A phenylalanine on an exposed helix is the most distinctive residue of this site: a greasy ring with glutamates as near neighbors. The helix belongs to a bacterial DUF1059 domain-containing protein, and the binder set against it is a nanobody, a single antibody domain that reaches its target mainly through three loops, CDR1, CDR2 and CDR3.

Target sequence: MARQYIDCREFPSDSRCTVAISADSQEELMEAAVQHAVAVHGAKDTLEFREEVRRSMHAGTPPLKVA

Starting nanobody sequence: QVKLQESGGGLVQPGESLTLSCAVSVRDSIIIGEGWYRQAPGKQREMVASIDFYYRPKYLDSVKGRFTVSRDNTKNTVKLQMNSLKPEDTAIYYCNAVLREDYEESDYWGQGTQVTVSS

Backbone model:
């Protein structure tokens, strides 16, 4: 499995979140990202939200700078 | 190409309900927000309801409790359930989507759907 990441810098947020989460499995990445979004961003853990998280996954590692 | 298509408008009596739908066609962009705006003749366009990436809704005060916004990301649609409609809800309703591509944000708008509540 290729390593994947989610990067909060891609999404507007009232907390100005700069967190990025990387993992070798989608299951680990999903669980970490969903728990973060619920705790920090007030997301509801629903199937619809989890699908949005999945669509936001990128292969590789997060960039050092936002372009 | 990004396309927004509204449907569900019409003429109703006060107290009745309508459901608006907006189909959003995207390819390589992340939808970070979607919403509904309305514009009555001679008035400025105003936000009615929005839903963000985290599925958190916001509403215009005068529609709270009557309107509900929701998103179905399996079909890339955003819906507005409008209950207890009043003549003052008469307007053209526009779908809006905010997309992010390579850390740039862009707004996209539909052509609008007429909602008329008879007085």
């Amino acid at each position: 499995m290729a390593r994947q990441y989610i990067d909060c810098r891609e999404f507007p947020s009232d907390s100005r979140c700069t967190v990025a989460i990387s993992a070798d499995s989608q299951e680990e990445l999903m669980e970490a990202a969903v728990q973060h979004a619920v705790a920090v961003h007030g997301a509801k853990d629903t199937l619809e939200f989890r699908e949005e998280v999945r669509r936001s996954m990128h292969a590789g590692t997060p960039p050092l700078k936002v372009a | 190409q990004v396309k927004l298509q509204e449907s569900g408008g019409g003429l109703v009596q006060p107290g009745e309900s309508l459901t608006l739908s907006c189909a959003v066609s995207v390819r390589d962009s992340i939808i970070i927000g979607e919403g509904w705006y309305r514009q009555a003749p001679g008035k400025q366009r105003e936000m009615v309801a929005s839903i963000d990436f985290y599925y958190r809704p916001k509403y215009l005060d005068s529609v709270k409790g009557r309107f509900t916004v929701s998103r179905d990301n399996t079909k890339n649609t955003v819906k507005l359930q409008m209950n207890s409609l009043k003549p003052e809800d008469t307007a053209i309703y526009y779908c809006n989507a905010v997309l992010r591509e390579d850390y740039e944000e862009s707004d996209y708008w539909g052509q609008g759907t007429q909602v008329t509540v008879s007085s």

Numbering is sequential along each chain, so it differs from standard antibody schemes. The phenylalanine is Phe49 of the target, with Glu48 and Glu52 on the same helix. Around it lie a strand carrying Asp7, a short stretch from Arg9 to Asp14 that mixes charged residues with Phe11 and Pro12, and a turn at His41 and Gly42. Every structure and every outcome described here comes from a structure prediction model, not from an experiment. For the starting nanobody, the model doesn't settle on a reliable placement. Each variant is compared with the reference, meaning the best design so far.

The first variant is Tyr55Trp, in CDR2 of the binder. It ranks lower than the starting design, so the reference is unchanged. Both residues are aromatic, tryptophan being the larger. Neither design has a placement that can be trusted, so there are no contacts to explain the difference.

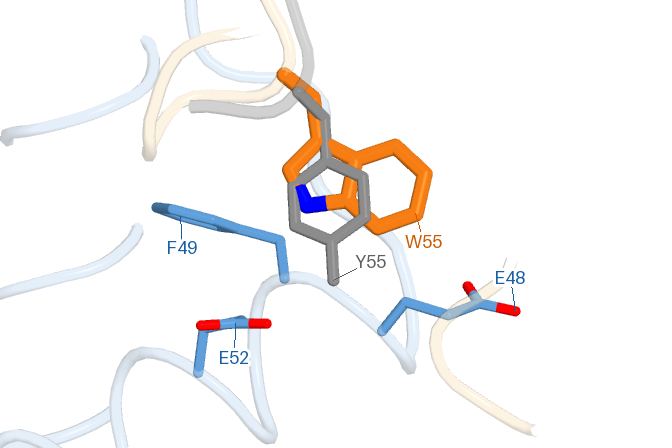
Tyr55Trp in close-up, with the old side chain in gray, the new one in orange and target residues Glu48, Phe49 and Glu52 in blue. Each close-up shows one of several predicted models, with close polar atoms joined by dashes; a bond that most other predictions lack is treated as absent in the text.

Next comes Arg100Thr, in CDR3. It is predicted to strengthen binding by a large margin and becomes the reference. The model now settles on a pose, in which the binder's Thr100 lies against the target's Glu10. Arginine is long and positively charged, while threonine is short and neutral. With no dependable pose for Arg100, the contacts can't say what held it back.

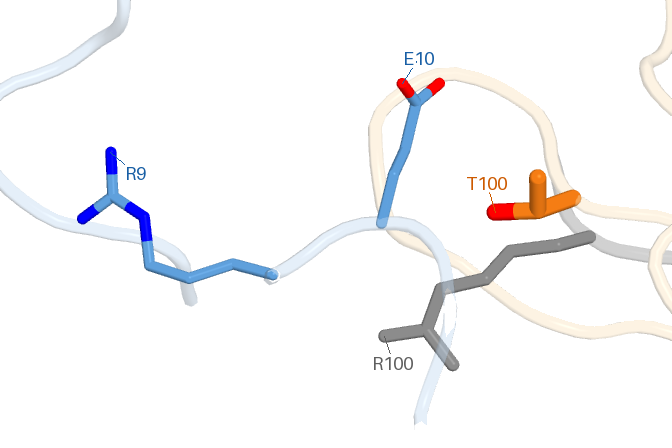
Arg100Thr beside target residues Arg9 and Glu10.

Tyr55Trp is then tried on this new reference. It is computed to be strongly unfavorable and is not kept. In the reference, the binder's Tyr55 rests against Glu48, Phe49 and Glu52 of the target helix. With Trp55, the model loses its confidence in the pose. Tryptophan is also aromatic, so the loss of a ring can't be the reason, and the contacts offer no other.

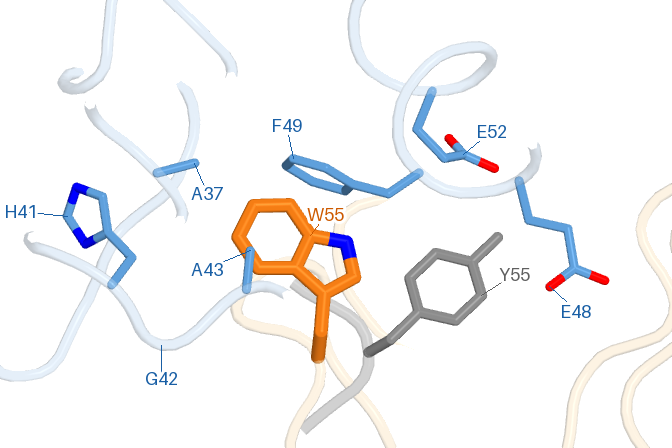
Tyr55Trp laid onto the earlier design's pose, near target residues His41, Glu48, Phe49 and Glu52.

Tyr103Asn changes the middle of CDR3. The variant ranks far lower, and Tyr103 stays. That tyrosine hydrogen-bonds to the target's Asp7 and lies against Asp7, Arg9, Glu10, Pro63 and Val66. Once it is asparagine, no reliable pose remains. Asparagine is polar but small and has no ring, so it probably can't cover the same mixed surface.

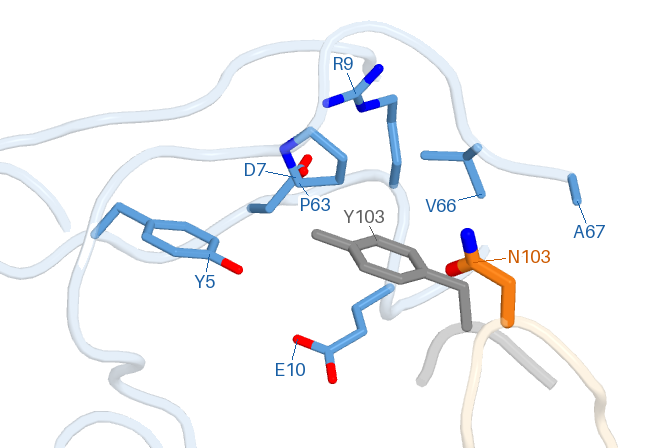
Tyr103Asn laid onto the earlier design's pose, near target residues Asp7, Arg9, Glu10, Pro63 and Val66.

Tyr54Ile/Arg56Asp alters two CDR2 positions at once. Together the mutations are predicted to weaken binding greatly, and the reference stands. Before the change, Tyr54 nestles against the target's Ala37, His41, Ala43 and Phe49, while Arg56 forms a salt bridge with Asp14 and its side chain hydrogen-bonds to the backbone of His41. Afterward the pose is no longer dependable. Aspartate would put a negative charge where Arg56 met Asp14, a likely problem, but the pair doesn't show how much each mutation contributes.

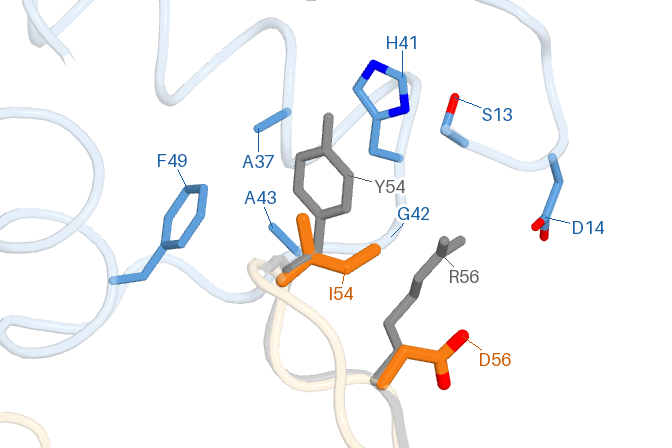
Tyr54Ile/Arg56Asp laid onto the earlier design's pose, near target residues Asp14, Ala37, His41, Ala43 and Phe49.

Glu105Tyr sits toward the end of CDR3. This variant ranks higher and becomes the reference. Glu105 touches only the target's Pro12. Tyr105 keeps that contact and adds side-chain hydrogen bonds to the backbone of Arg9 and Glu10. Removing a negative charge close to Glu10 probably helps too. Elsewhere the exchange is mixed: the backbone of Ser29 gains a hydrogen bond to Arg55 and Lys58 a salt bridge with Asp14, while Arg71 loses its salt bridge with Glu52.

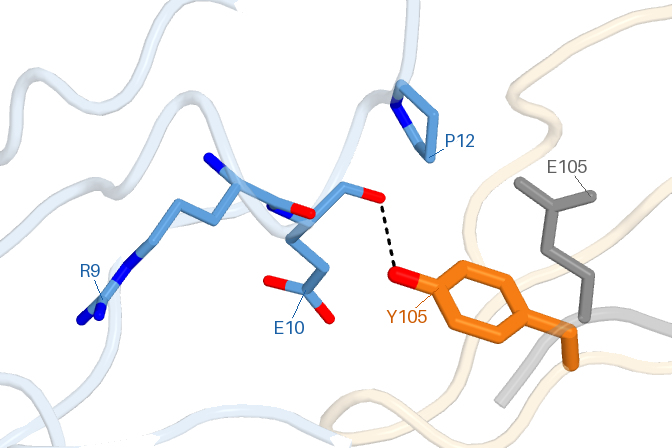
Glu105Tyr beside target residues Arg9, Glu10 and Pro12.

Ser29Thr, in CDR1, adds a single methyl group. It is computed to be unfavorable, so Ser29 remains. In the reference, the backbone of Ser29 hydrogen-bonds to the target's Arg55. Thr29 has no lasting contact with the target, and hydrogen bonds from Thr100, Asp102 and Tyr103 to Glu10 vanish as well. Those losses fit the lower rank, though the contacts don't reveal how one methyl group would cause them.

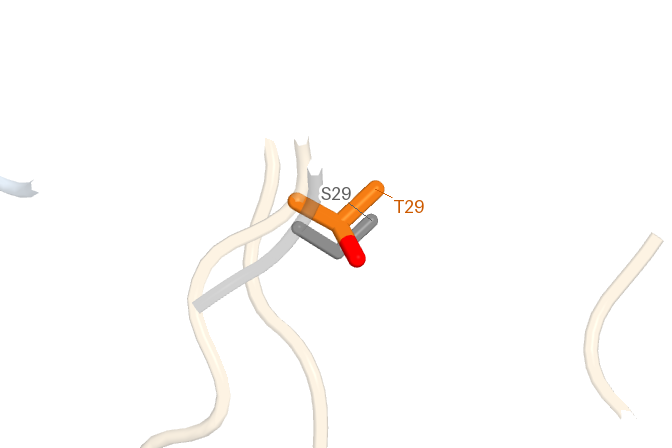
Ser29Thr in close-up, with no target residue near enough to be drawn.

Phe53Gln is in CDR2. It ranks far lower than the reference and is dropped. Phe53 lies against the target's Phe11, Phe49 and Glu52, bringing a ring to two other rings. With Gln53, the model can't place the binder reliably. Glutamine is polar and has no ring, which is probably a poor match for the two phenylalanines.

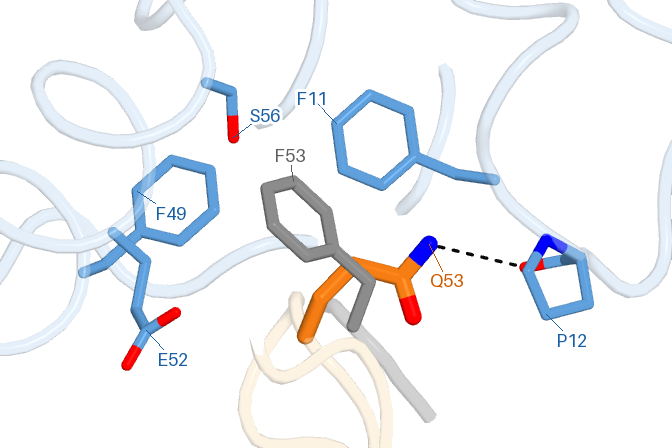
Phe53Gln near target residues Phe11, Pro12, Phe49 and Glu52.

Glu34Asp/Tyr55Trp pairs a CDR1 mutation with the CDR2 one already seen. The double variant is predicted to strengthen binding, and both mutations join the reference. Tyr55 touches only Phe49 in the previous reference, while Trp55 reaches Glu48, Phe49 and Glu52. Neither Glu34 nor Asp34 has a lasting contact with the target. The wider reach of tryptophan may help, but Tyr55Trp ranks lower in both earlier backgrounds, so the gain can't be credited to either mutation alone.

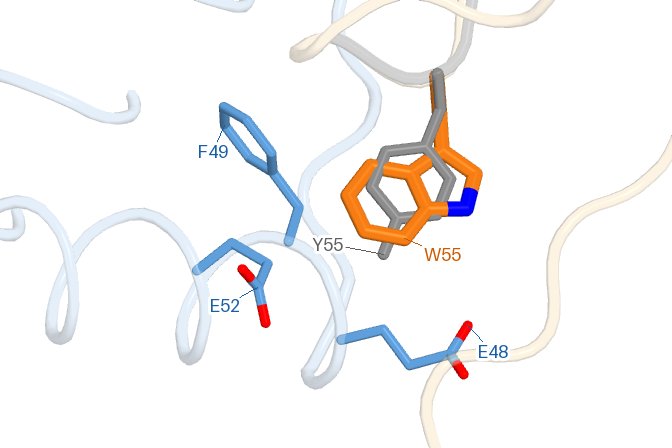
Tyr55Trp, from the Glu34Asp/Tyr55Trp variant, beside target residues Glu48, Phe49 and Glu52.

Ile32Thr returns to CDR1. It is computed to be highly unfavorable, and Ile32 is retained. Ile32 rests against the target's Phe11, and Thr32 touches both Phe11 and Pro12, so the local contact isn't lost. What disappears lies elsewhere: backbone hydrogen bonds from Arg27 and Ser29 to Arg55, and the salt bridge between Lys58 and Asp14. Threonine is more polar than isoleucine, which may suit this greasy patch less well.

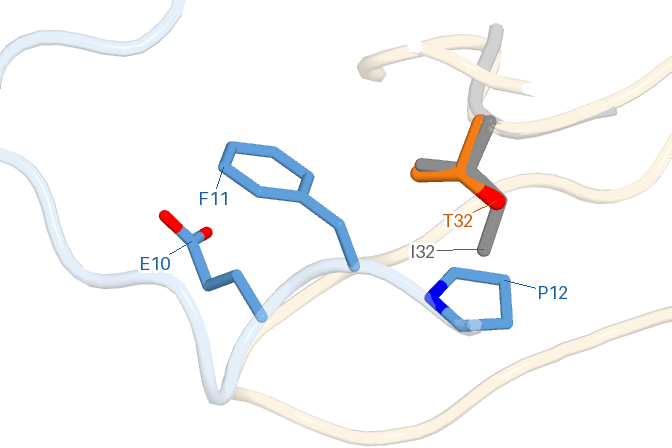
Ile32Thr beside target residues Glu10, Phe11 and Pro12.

Arg56Leu tests position 56 of CDR2 by itself. The variant ranks lower, and the reference keeps its arginine. Arg56 hydrogen-bonds through its side chain to the backbone of His41 and lies against His41 and Gly42. Leu56 touches only Gly42. Leucine is nonpolar and can't replace that hydrogen bond, a likely part of the cost. Trp55 also loses its contact with Glu52, and Asn73 its hydrogen bond to the same residue.

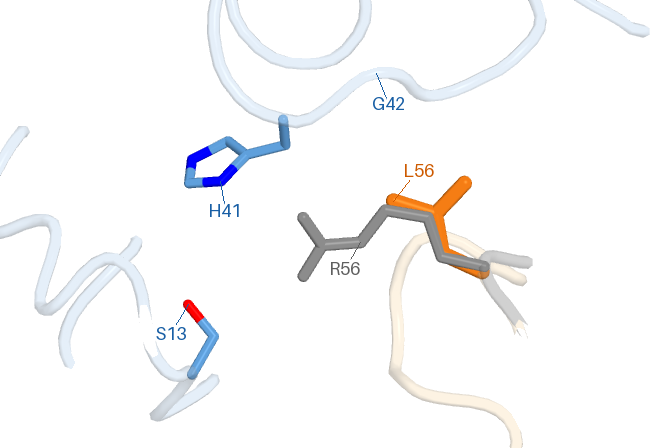
Arg56Leu beside target residues Ser13, His41 and Gly42.

Ile30Gln, again in CDR1, swaps a greasy side chain for a polar one. It is predicted to weaken binding by a wide margin and goes no further. Ile30 lies against the target's Arg55, whereas Gln30 hydrogen-bonds to Ser56. That new bond arrives as the backbone hydrogen bonds from Arg27 and Ser29 to Arg55 disappear, along with the Lys58 salt bridge to Asp14. One added polar contact probably doesn't make up for them.

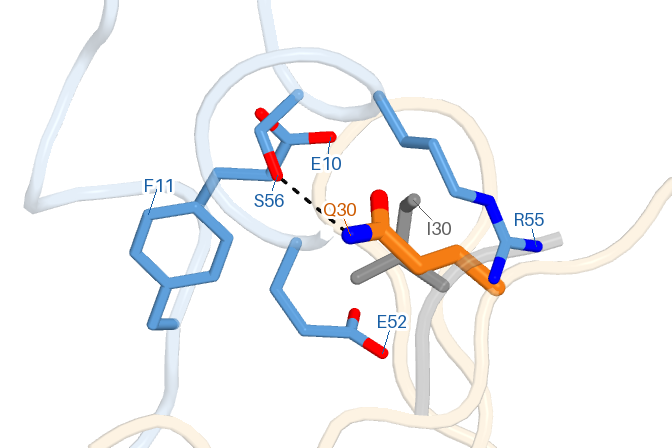
Ile30Gln beside target residues Phe11, Glu52, Arg55 and Ser56.

Ile32Leu/Tyr105Trp makes one change in CDR1 and one in CDR3. Together they rank lower, and neither is adopted. Leu32 touches Phe11 and Pro12, where Ile32 touches only Phe11. Trp105 matches Tyr105, with a side-chain hydrogen bond to the backbone of Glu10 and contact with Glu10 and Pro12. The losses are at other positions: the salt bridge from Lys58 to Asp14 and the hydrogen bond from Thr100 to Glu10. The contacts don't show which mutation is responsible.

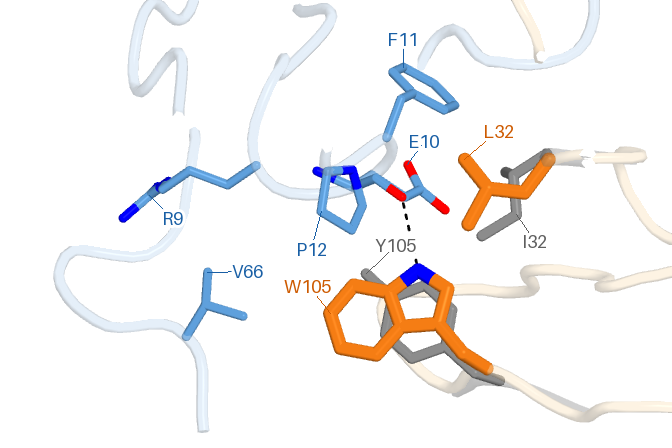
Ile32Leu/Tyr105Trp beside target residues Arg9, Glu10, Phe11 and Pro12.

Tyr105Glu puts the original residue back in CDR3. This variant is computed to be far less favorable, so Tyr105 stays. The tyrosine's hydrogen bond to the backbone of Glu10 and its contact with Glu10 and Pro12 have no counterpart, because the model no longer gives a trustworthy pose. A negative charge returning beside Glu10 is a likely reason, in keeping with the Glu105Tyr result.

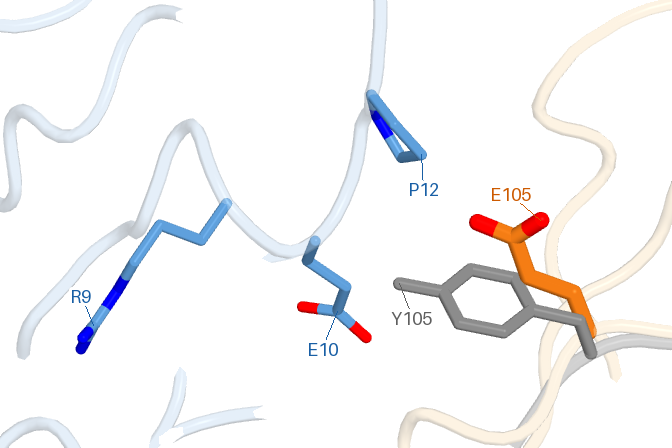
Tyr105Glu laid onto the earlier design's pose, near target residues Arg9, Glu10 and Pro12.

Gly33Glu gives CDR1 a larger, charged side chain. It ranks higher, and Glu33 enters the reference. Neither Gly33 nor Glu33 has a lasting contact with the target, and the one listed change elsewhere is a loss, the salt bridge between Lys58 and Asp14. The contacts therefore don't explain the improvement.

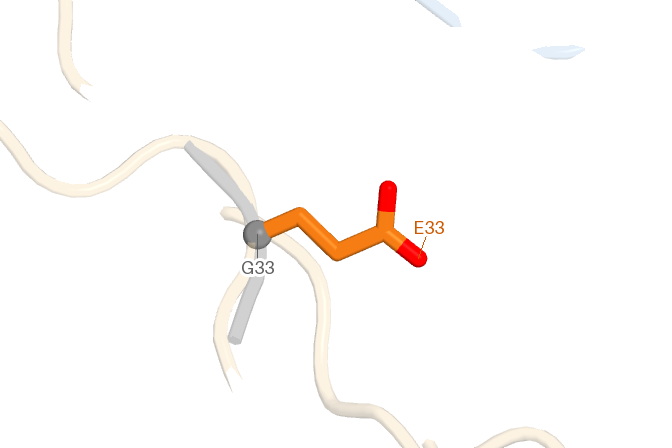
Gly33Glu in close-up, with no target residue near enough to be drawn.

Thr100Arg restores the starting residue in CDR3. It is predicted to weaken binding severely, and the reference keeps Thr100. Arg100 still lies against Glu10, but the hydrogen bond that Thr100 makes to that residue is gone. So are the backbone hydrogen bonds from Arg27 to Arg55 and from Asp102 to Glu10. Opposite charges alone would favor arginine here, so its greater size may be what counts against it.

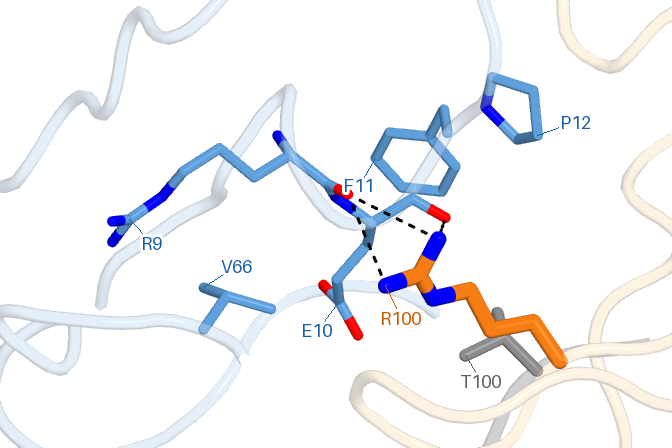
Thr100Arg beside target residues Arg9, Glu10, Phe11 and Pro12.

The best design overall is therefore the Gly33Glu variant, which carries Gly33Glu, Glu34Asp, Tyr55Trp, Arg100Thr and Glu105Tyr. It ranks far higher than the starting nanobody, and the model is confident of its interface.

Best design sequence: QVKLQESGGGLVQPGESLTLSCAVSVRDSIIIEDGWYRQAPGKQREMVASIDFYWRPKYLDSVKGRFTVSRDNTKNTVKLQMNSLKPEDTAIYYCNAVLTEDYEYSDYWGQGTQVTVSS

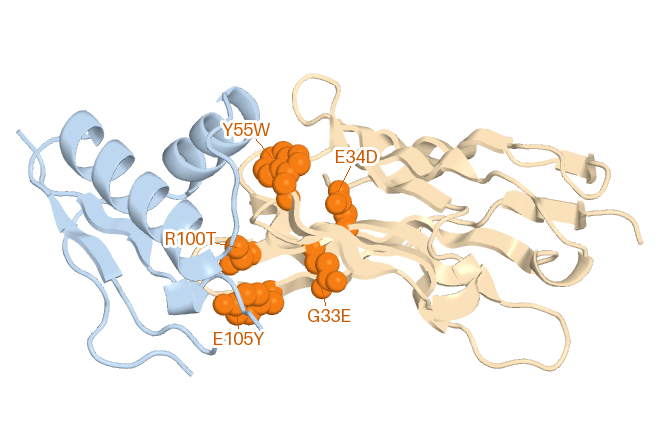
The whole complex, with the target in pale blue, the binder in pale orange and the side chains that differ from the start as orange spheres.

What does this target want from a binder? Around Phe49 and Phe11, the predictions favor greasy and aromatic side chains. Phe53 touches both, and glutamine in its place is costly. Tyr54 covers Ala37, His41, Ala43 and Phe49, though it was only changed along with Arg56. Tryptophan at 55 spans Glu48, Phe49 and Glu52 in the best design, but its value seems to depend on the background, since it gains only alongside Glu34Asp.

Near Glu10, the predictions favor neutral side chains that can hydrogen-bond. Threonine outranks arginine at 100 in both directions, and tyrosine outranks glutamate at 105 in both directions. Tryptophan at 105 remains unclear, having been tried only with Ile32Leu. Tyr103, which reaches Asp7, Glu10, Pro63 and Val66, should keep its ring and its polar group; asparagine is a poor substitute.

By His41 and Asp14, position 56 calls for a long, positively charged side chain that can also hydrogen-bond. Leucine ranks lower there, and aspartate appears only in a double variant that fares badly. In CDR1, isoleucine is preferred to glutamine at 30 and to threonine at 32, and serine to threonine at 29, where the backbone bonds to Arg55. Glu33 helps for reasons the contacts don't show.

The things to avoid, then, are negative charge beside Glu10 or Asp14, polar replacements for the greasy residues facing Phe11 and Phe49, and the assumption that a positive charge near a glutamate must help. These are preferences of a model, and whether any of these nanobodies really binds is unknown.